Stepwise changes to a minibinder against ribonuclease VapC

The target was ribonuclease VapC, with the sequence: MNQNGNYLLHTNIVIGMLTGDTAIEEKMQNGNNLFLASPTVGELYYGAQKSNKVTENLHRTNVFVEEHTFLSCDLETAQWYGIIKERLRRKGRPIPNNDIWIAAIAMQHDLILVTRDAHFDEVESLQTERW

The starting minibinder had the sequence: MKEPYAELIRRIVRLDDREDAVAVFEAFLRAHQDDPQARRQYRLLRRARRNGERAVRQFLLFALARLFYLFQDEDDEIIRLILEILDRFFGRRR

Backbone model:
Amino acid sequence: MNQNGNYLLHTNIVIGMLTGDTAIEEKMQNGNNLFLASPTVGELYYGAQKSNKVTENLHRTNVFVEEHTFLSCDLETAQWYGIIKERLRRKGRPIPNNDIWIAAIAMQHDLILVTRDAHFDEVESLQTERW
Amino acid sequence: MKEPYAELIRRIVRLDDREDAVAVFEAFLRAHQDDPQARRQYRLLRRARRNGERAVRQFLLFALARLFYLFQDEDDEIIRLILEILDRFFGRRR
């Protein structure tokens, strides 16, 4: 039980934070520990690279990433990836590969995944919240 | 109500202390309570203060991110100032 939660953020949640989504803003002022995984950060940098103001968006993205705990994929993540992907295949409920990597990091570190994407409901034992 | 926020950014960029910046932002929000967004941001900041220094830091970081988004297609000077504020108060080991 966490008075301050340990949350892994899916890409659309981060975008909502950066663009002022009101439901997400209501959740942000609790002092929670926020984590970013490689696939999410990759999508943020891609968004900056394709923007009309690349240098400026890269700059603010760097600051945002540096302010949060970054979790890279390692060998244990890859082992979780295999488990999750096979479970989903057996159920006939595949999800995009980047989402499996995000789920694997959440399982590895015992984090609550914050997402609006129902795909993650298919991942056995994954803790999720919707903001 | 973009121009009052532009003036707020111009004031904050001159400050050396994040807590002074938060205080200026709070006073700004309190003075603009006829704007629904300022009312909501004021309530969120007051809640962040009750939740502690990390929550206040998070509030300011995301408020600046929202302002960057608001000005990004309109005012290159303001977004440069926002980046300067971010560098001063956030980022590595800040």
């Amino acid at each position: 039980m966490n008075q301050n939660g340990n949350y892994l953020l899916h890409t659309n949640i981060v975008i909502g934070m950066l663009t002022g989504d009101t439901a997400i803003e209501e959740k942000m002022q609790n002092g929670n520990n926020l984590f970013l995984a490689s696939p999410t950060v990759g999508e943020l940098y891609y968004g900056a690279q394709k923007s009309n103001k690349v240098t400026e968006n890269l700059h603010r993205t760097n600051v945002f990433v540096e302010e949060h705990t970054f979790l890279s994929c390692d060998l244990e993540t890859a082992q979780w990836y295999g488990i999750i992907k096979e479970r989903l295949r057996r159920k006939g409920r595949p999800i995009p590969n980047n989402d499996i990597w995000i789920a694997a990091i959440a399982m590895q570190h015992d984090l609550i995944l914050v997402t609006r994407d129902a795909h993650f409901d298919e991942v056995e034992s994954l803790q999720t919240e919707r903001w | 109500m973009k121009e009052p926020y532009a003036e707020l950014i111009r004031r904050i960029v001159r400050l050396d202390d994040r807590e002074d910046a938060v205080a200026v932002f709070e006073a700004f929000l309190r003075a603009h309570q006829d704007d629904p967004q300022a009312r909501r941001q004021y309530r969120l900041l007051r809640r962040a203060r009750r939740n502690g220094e990390r929550a206040v830091r998070q509030f300011l970081l995301f408020a600046l991110a929202r302002l960057f988004y608001l000005f990004q297609d309109e005012d290159d000077e303001i977004i440069r100032l926002i980046l300067e504020i971010l560098d001063r108060f956030f980022g590595r080991r800040r």

All structures and binding outcomes described here were predicted by computation, and none was measured.

Step 1 tested L44R, and the prediction suggested poorer binding than for the starting design. Leu44, in binder helix 3, had lain against target Glu25, Glu26 and Gln29, whereas arginine engaged only Glu25, hydrogen bonding to its backbone. It formed no salt bridge despite the nearby acids, so the narrower contact may have gone uncompensated. The starting sequence remained the working design.

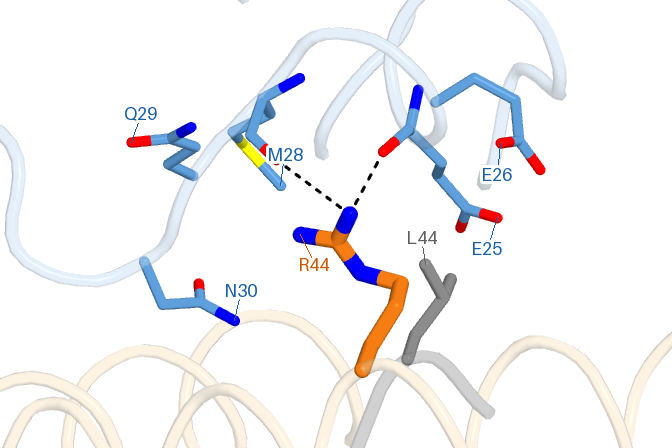
L44R, with the old side chain in gray, the new one in orange, and target residues including Glu25, Glu26 and Gln29 in blue. The close-ups each come from a single predicted structure, whose polar contacts are dashed; some don't hold up in repeat predictions, and the text doesn't count them.

In step 2, Y69S brought a large decline in predicted affinity and was discarded. Tyr69 in binder helix 4 had rested on target Thr19, while serine instead bonded to the backbone of target Leu18. That bond apparently could not make up for the missing ring and for contacts lost at binder Arg54 and Gln58.

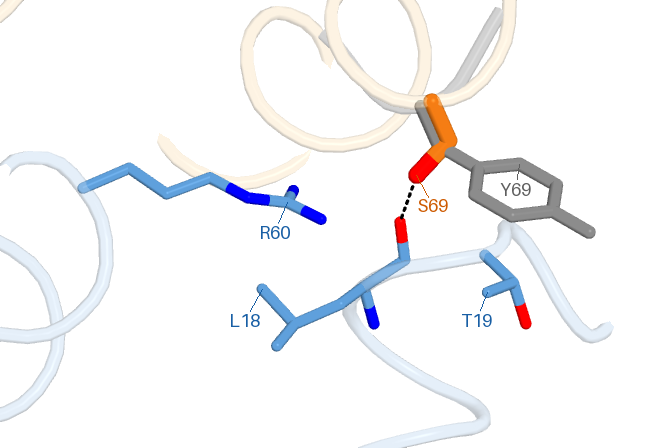
Y69S beside target Leu18, Thr19 and Arg60.

The Q72E/L83D variant of step 3 came out behind the working design in computed affinity and was dropped. Binder Glu72 hydrogen bonded to target Asn57, which glutamine had only grazed. In helix 5, Leu83 had spanned target Glu56, His59 and Arg60, but aspartate reached only His59, which lost its hydrogen bond to binder Asp87. Reduced packing may have been responsible, although this step did not separate the two changes.

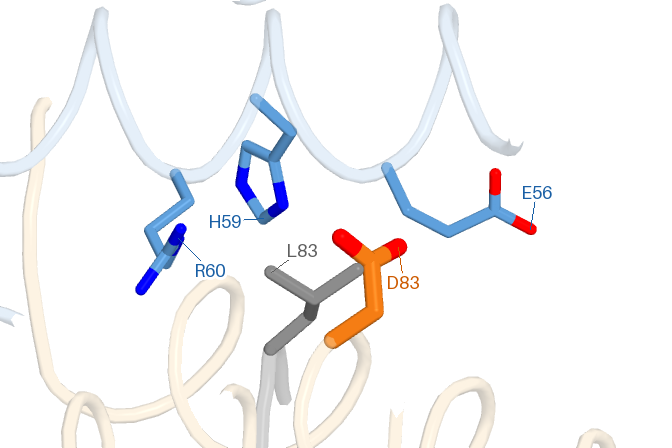
L83D beside target Glu56, His59 and Arg60.

With L61F in place at step 4, the binder was expected to bind better, and this variant became the working design. Leu61 in helix 4 had contacted target Glu67, and phenylalanine now reached target Phe64 and His68. Packing among aromatic rings plausibly outweighed the loss of a backbone hydrogen bond from binder Ala65 to target Arg60.

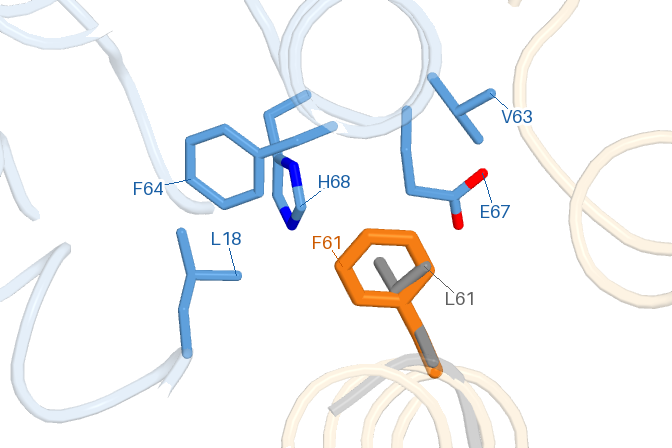
L61F beside target Phe64, Glu67 and His68.

In step 5, F62D greatly weakened the modelled association and was rejected. Phe62 in binder helix 4 had occupied a hydrophobic patch formed by target Met17, Leu18, Met28 and Phe64. The variant could not be placed reliably on the target, probably because a short, charged side chain cannot fill such a patch and is costly to strip of water.

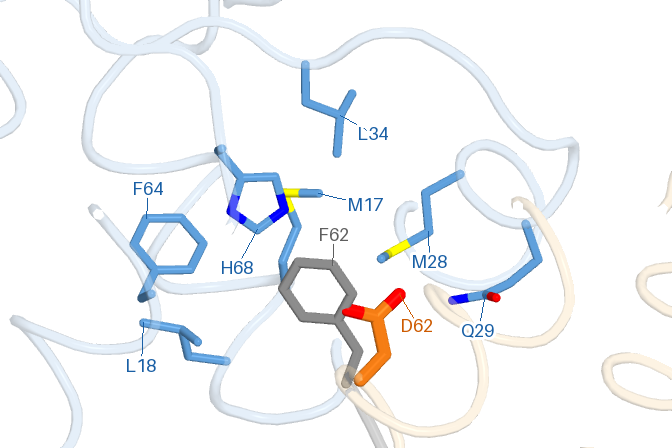
F62D laid onto the earlier design's pose, among target Met17, Leu18, Met28 and Phe64.

Evaluating A63R in step 6 suggested better predicted binding, and the change joined L61F in the working design. Ala63 in helix 4 had made no persistent target contact, and arginine only brushed target Glu25 and Gln29. Attraction to this acidic region may have helped, as may a contact gained between binder Leu44 and target Gln29, but the direct contacts explained little.

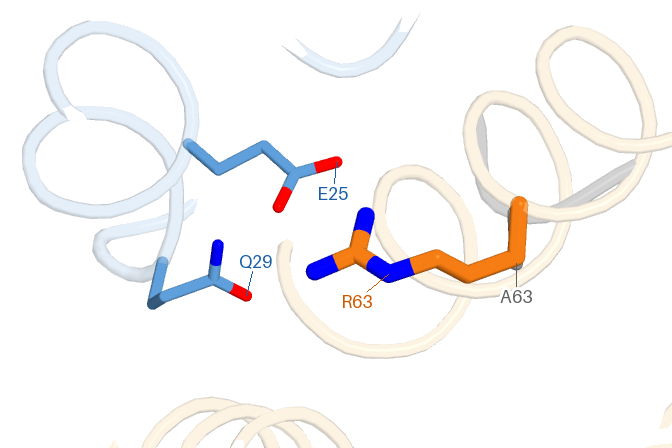
A63R beside target Glu25 and Gln29.

For L44R/L83D, in step 7, predicted affinity declined steeply, and neither change was kept. Binder Leu44 had touched target Gln29, and Leu83 had covered target Glu56, His59 and Arg60. With both leucines replaced by charged residues, no dependable complex emerged, so the loss could not be traced to particular new contacts.

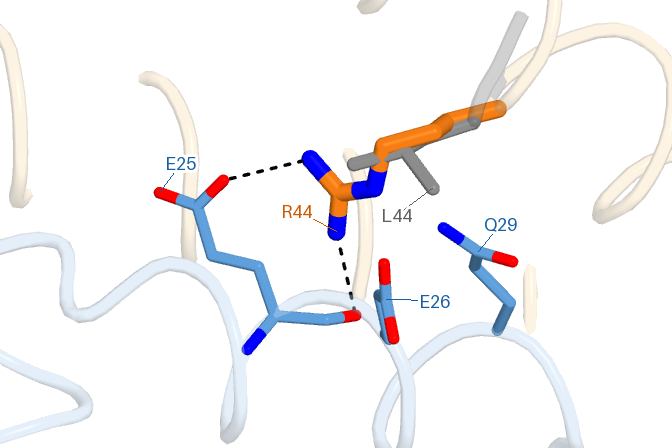
L44R beside target Glu25, Glu26 and Gln29.

At step 8, the Q58R variant fell far behind the working design in computed affinity and was set aside. Gln58 in binder helix 4 had lain against target Gly31 and bonded to the backbone of Asn32. Arginine kept that bond and reached target Met28, Asn30 and Leu34, but binder Gln41, Asn51 and Phe61 each lost an interaction. The longer side chain may have disturbed the fit around this target loop.

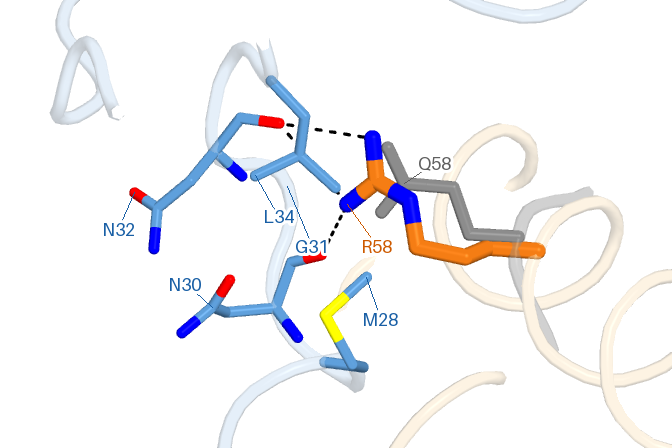
Q58R beside target Met28, Asn30, Gly31, Asn32 and Leu34.

With Q41W/A65N, in step 9, the binder was predicted to bind better, and both changes were carried forward. In helix 3, tryptophan gave up the hydrogen bond from Gln41 to target Glu25 and scarcely met the target. In helix 4, Asn65 retained alanine's contact with target Leu18 and added packing and a hydrogen bond to target Arg60. Binder Arg63 also gained a salt bridge to target Glu25, and binder Gln72 a hydrogen bond to target Asn57. Neither change was tested alone, so the credit could not be assigned.

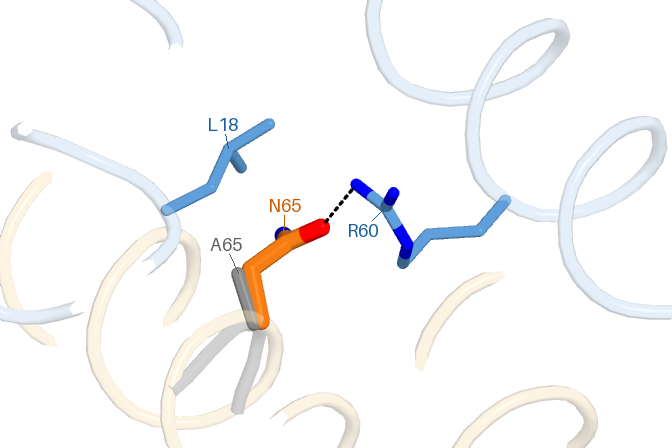
A65N beside target Leu18 and Arg60.

Relative to the new working design, L44I in step 10 left the modelled association about the same and was not adopted. Packing moved from target Glu26 and Gln29 to Glu25, and the salt bridge from binder Arg63 disappeared. The position seemed to tolerate another uncharged side chain of similar size.

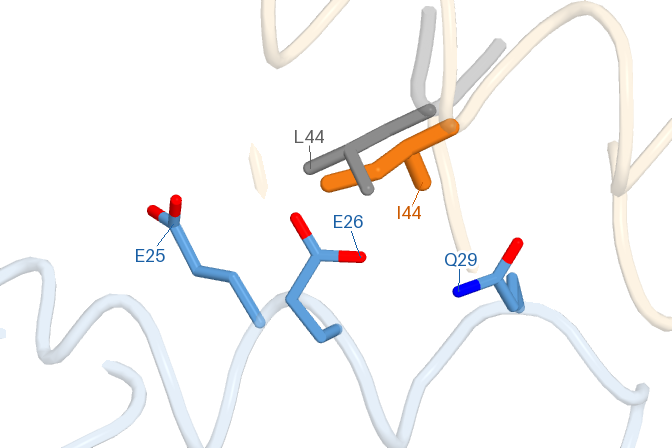
L44I beside target Glu25, Glu26 and Gln29.

Step 11 introduced R43F/F62T, for which the prediction suggested far poorer binding, and the pair was discarded. Phenylalanine in helix 3 removed the salt bridge from binder Arg43 to target Glu26 and made no lasting contact in return. Phe62 had nestled against target Met17, Met28, Leu34 and Phe64, a region that threonine only skimmed. Either loss could have mattered, though the result agreed with that for F62D.

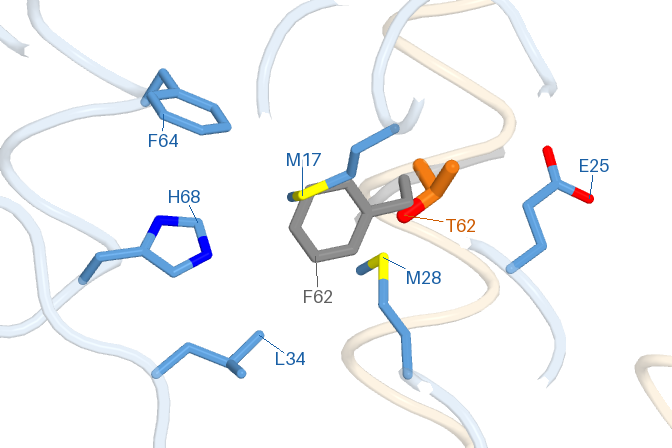
F62T among target Met17, Met28, Leu34 and Phe64.

In step 12, R43E/F68I produced a large drop in predicted affinity and was rejected. Glutamate at binder position 43 broke the salt bridge with target Glu26 and put a like charge near it. Phe68 in helix 4 had stretched across target Glu56, Asn57 and Arg60, whereas isoleucine reached only Arg60. The effects of the reversed charge and the missing ring could not be separated.

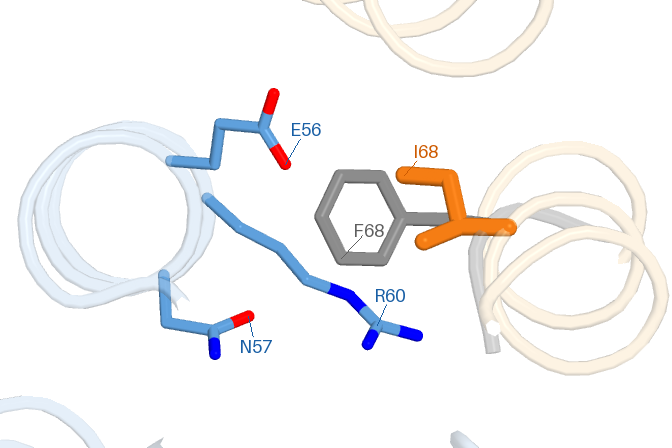
F68I beside target Glu56, Asn57 and Arg60.

The G91R variant of step 13 came out about even in computed affinity and was not retained. Gly91, in a loop near the binder's C terminus, had hydrogen bonded through its backbone to target Glu67. Arginine instead lay against target Val63 and formed a salt bridge with Glu66, while binder Phe90 lost contact with Glu67. These gains and losses appeared to cancel.

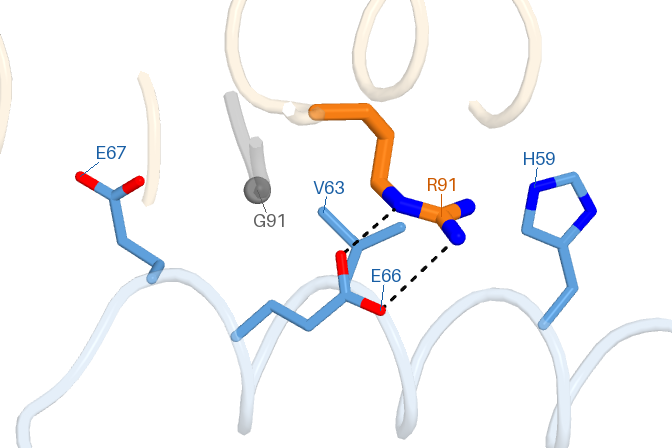
G91R beside target Val63, Glu66 and Glu67.

With G91K, in step 14, the binder was expected to bind much as before, so glycine stayed. Lysine lacked the backbone bond to target Glu67 and made only glancing contact with Glu66. Together with the arginine result, this implied that the particular contacts of this loop position mattered little.

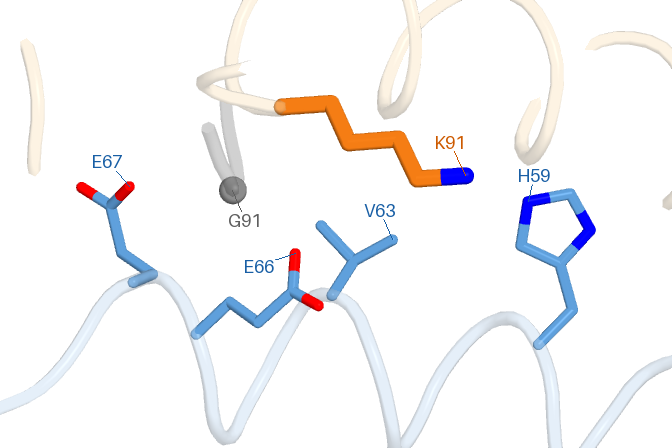
G91K beside target Val63, Glu66 and Glu67.

In step 15, L44H did not appreciably alter the modelled association, and leucine was kept. Histidine preserved the contacts with target Glu26 and Gln29, reached Glu25 and hydrogen bonded to Glu26, but binder Arg63 lost its salt bridge. As with isoleucine, a mostly uncharged residue of moderate size seemed acceptable without offering a net benefit.

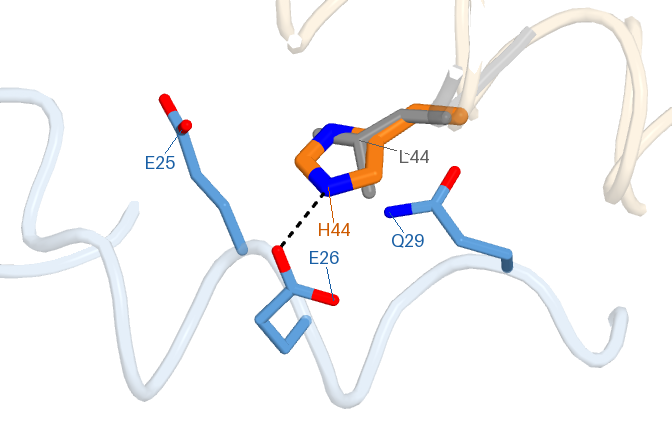
L44H beside target Glu25, Glu26 and Gln29.

Step 16 tested L83D alone, and the prediction pointed to far poorer binding, leaving the working design unchanged. Aspartate retained contact with target His59 but lost Glu56 and Arg60, and binder Ile79 also parted from Glu56. Lost nonpolar packing and repulsion from Glu56 were likely causes. The milder decline in step 3 arose in a different background, so it did not establish that Q72E compensated.

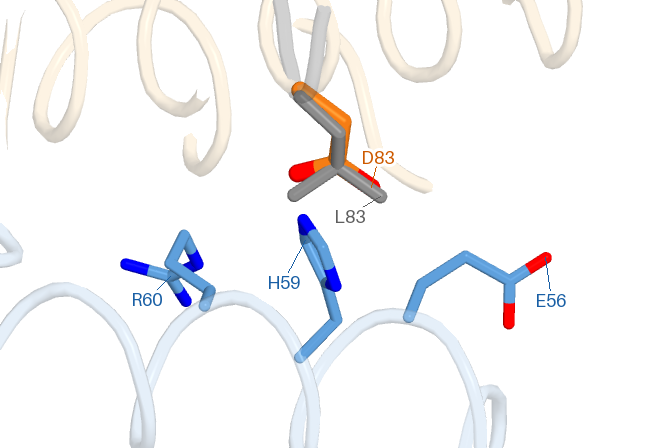
L83D beside target Glu56, His59 and Arg60.

For R57N, in step 17, predicted affinity declined, and the change was dropped. Arg57 in binder helix 4 had formed a salt bridge with target Glu67. The shorter, neutral asparagine found no stable partner, suggesting that the charge pair had contributed.

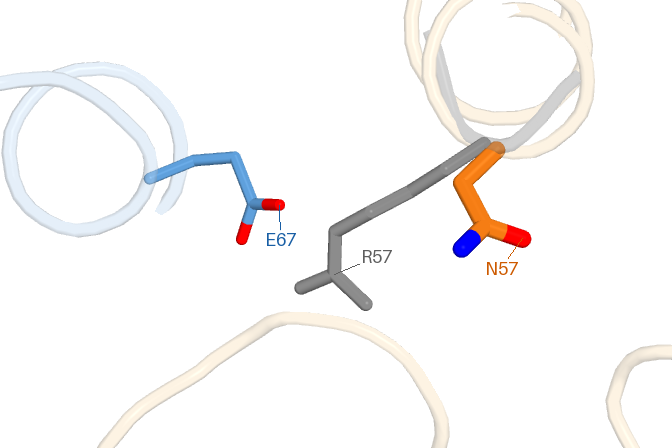
R57N beside target Glu67.

The best design was therefore that of step 9, carrying Q41W/L61F/A63R/A65N. It was predicted to bind far better than the starting design, and its interface was modelled with confidence. Its sequence was: MKEPYAELIRRIVRLDDREDAVAVFEAFLRAHQDDPQARRWYRLLRRARRNGERAVRQFLFFRLNRLFYLFQDEDDEIIRLILEILDRFFGRRR

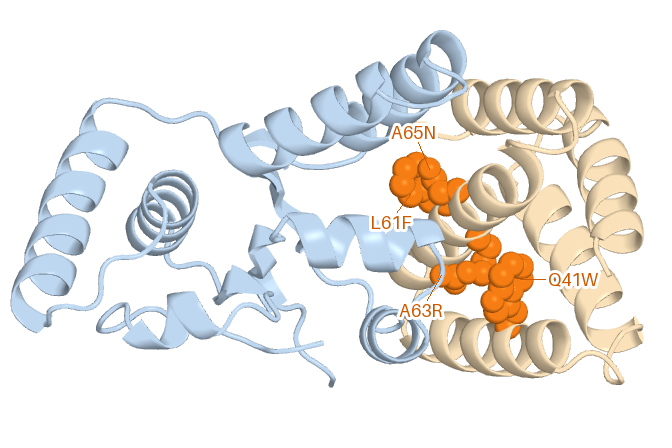
The final complex, with the target in pale blue, the binder in pale orange and the side chains that differ from the start as orange spheres.

Overall, the predictions favored an interface centered on binder helix 4, with aromatic residues at position 62, against target Met17, Met28, Leu34 and Phe64, and at position 61, against target Phe64 and His68. Along the target helix bearing Glu56 and Arg60, they favored a nonpolar leucine at binder position 83 and, on the evidence of paired changes only, a broad ring at 68 and a hydrogen-bonding asparagine at 65, which arrived with Trp41. Near the target's glutamates they preferred arginine, at binder position 57 for Glu67, at 63 for Glu25 and possibly at 43 for Glu26.

Binder position 44 accepted leucine, isoleucine or histidine, and position 91 gained nothing from a positive charge. The predictions disfavored aspartate at 62 or 83, serine in place of Tyr69, and arginine at 44 or 58. At position 58, glutamine was preferred even though arginine reached more of the target, suggesting that new contacts had to be weighed against those lost elsewhere.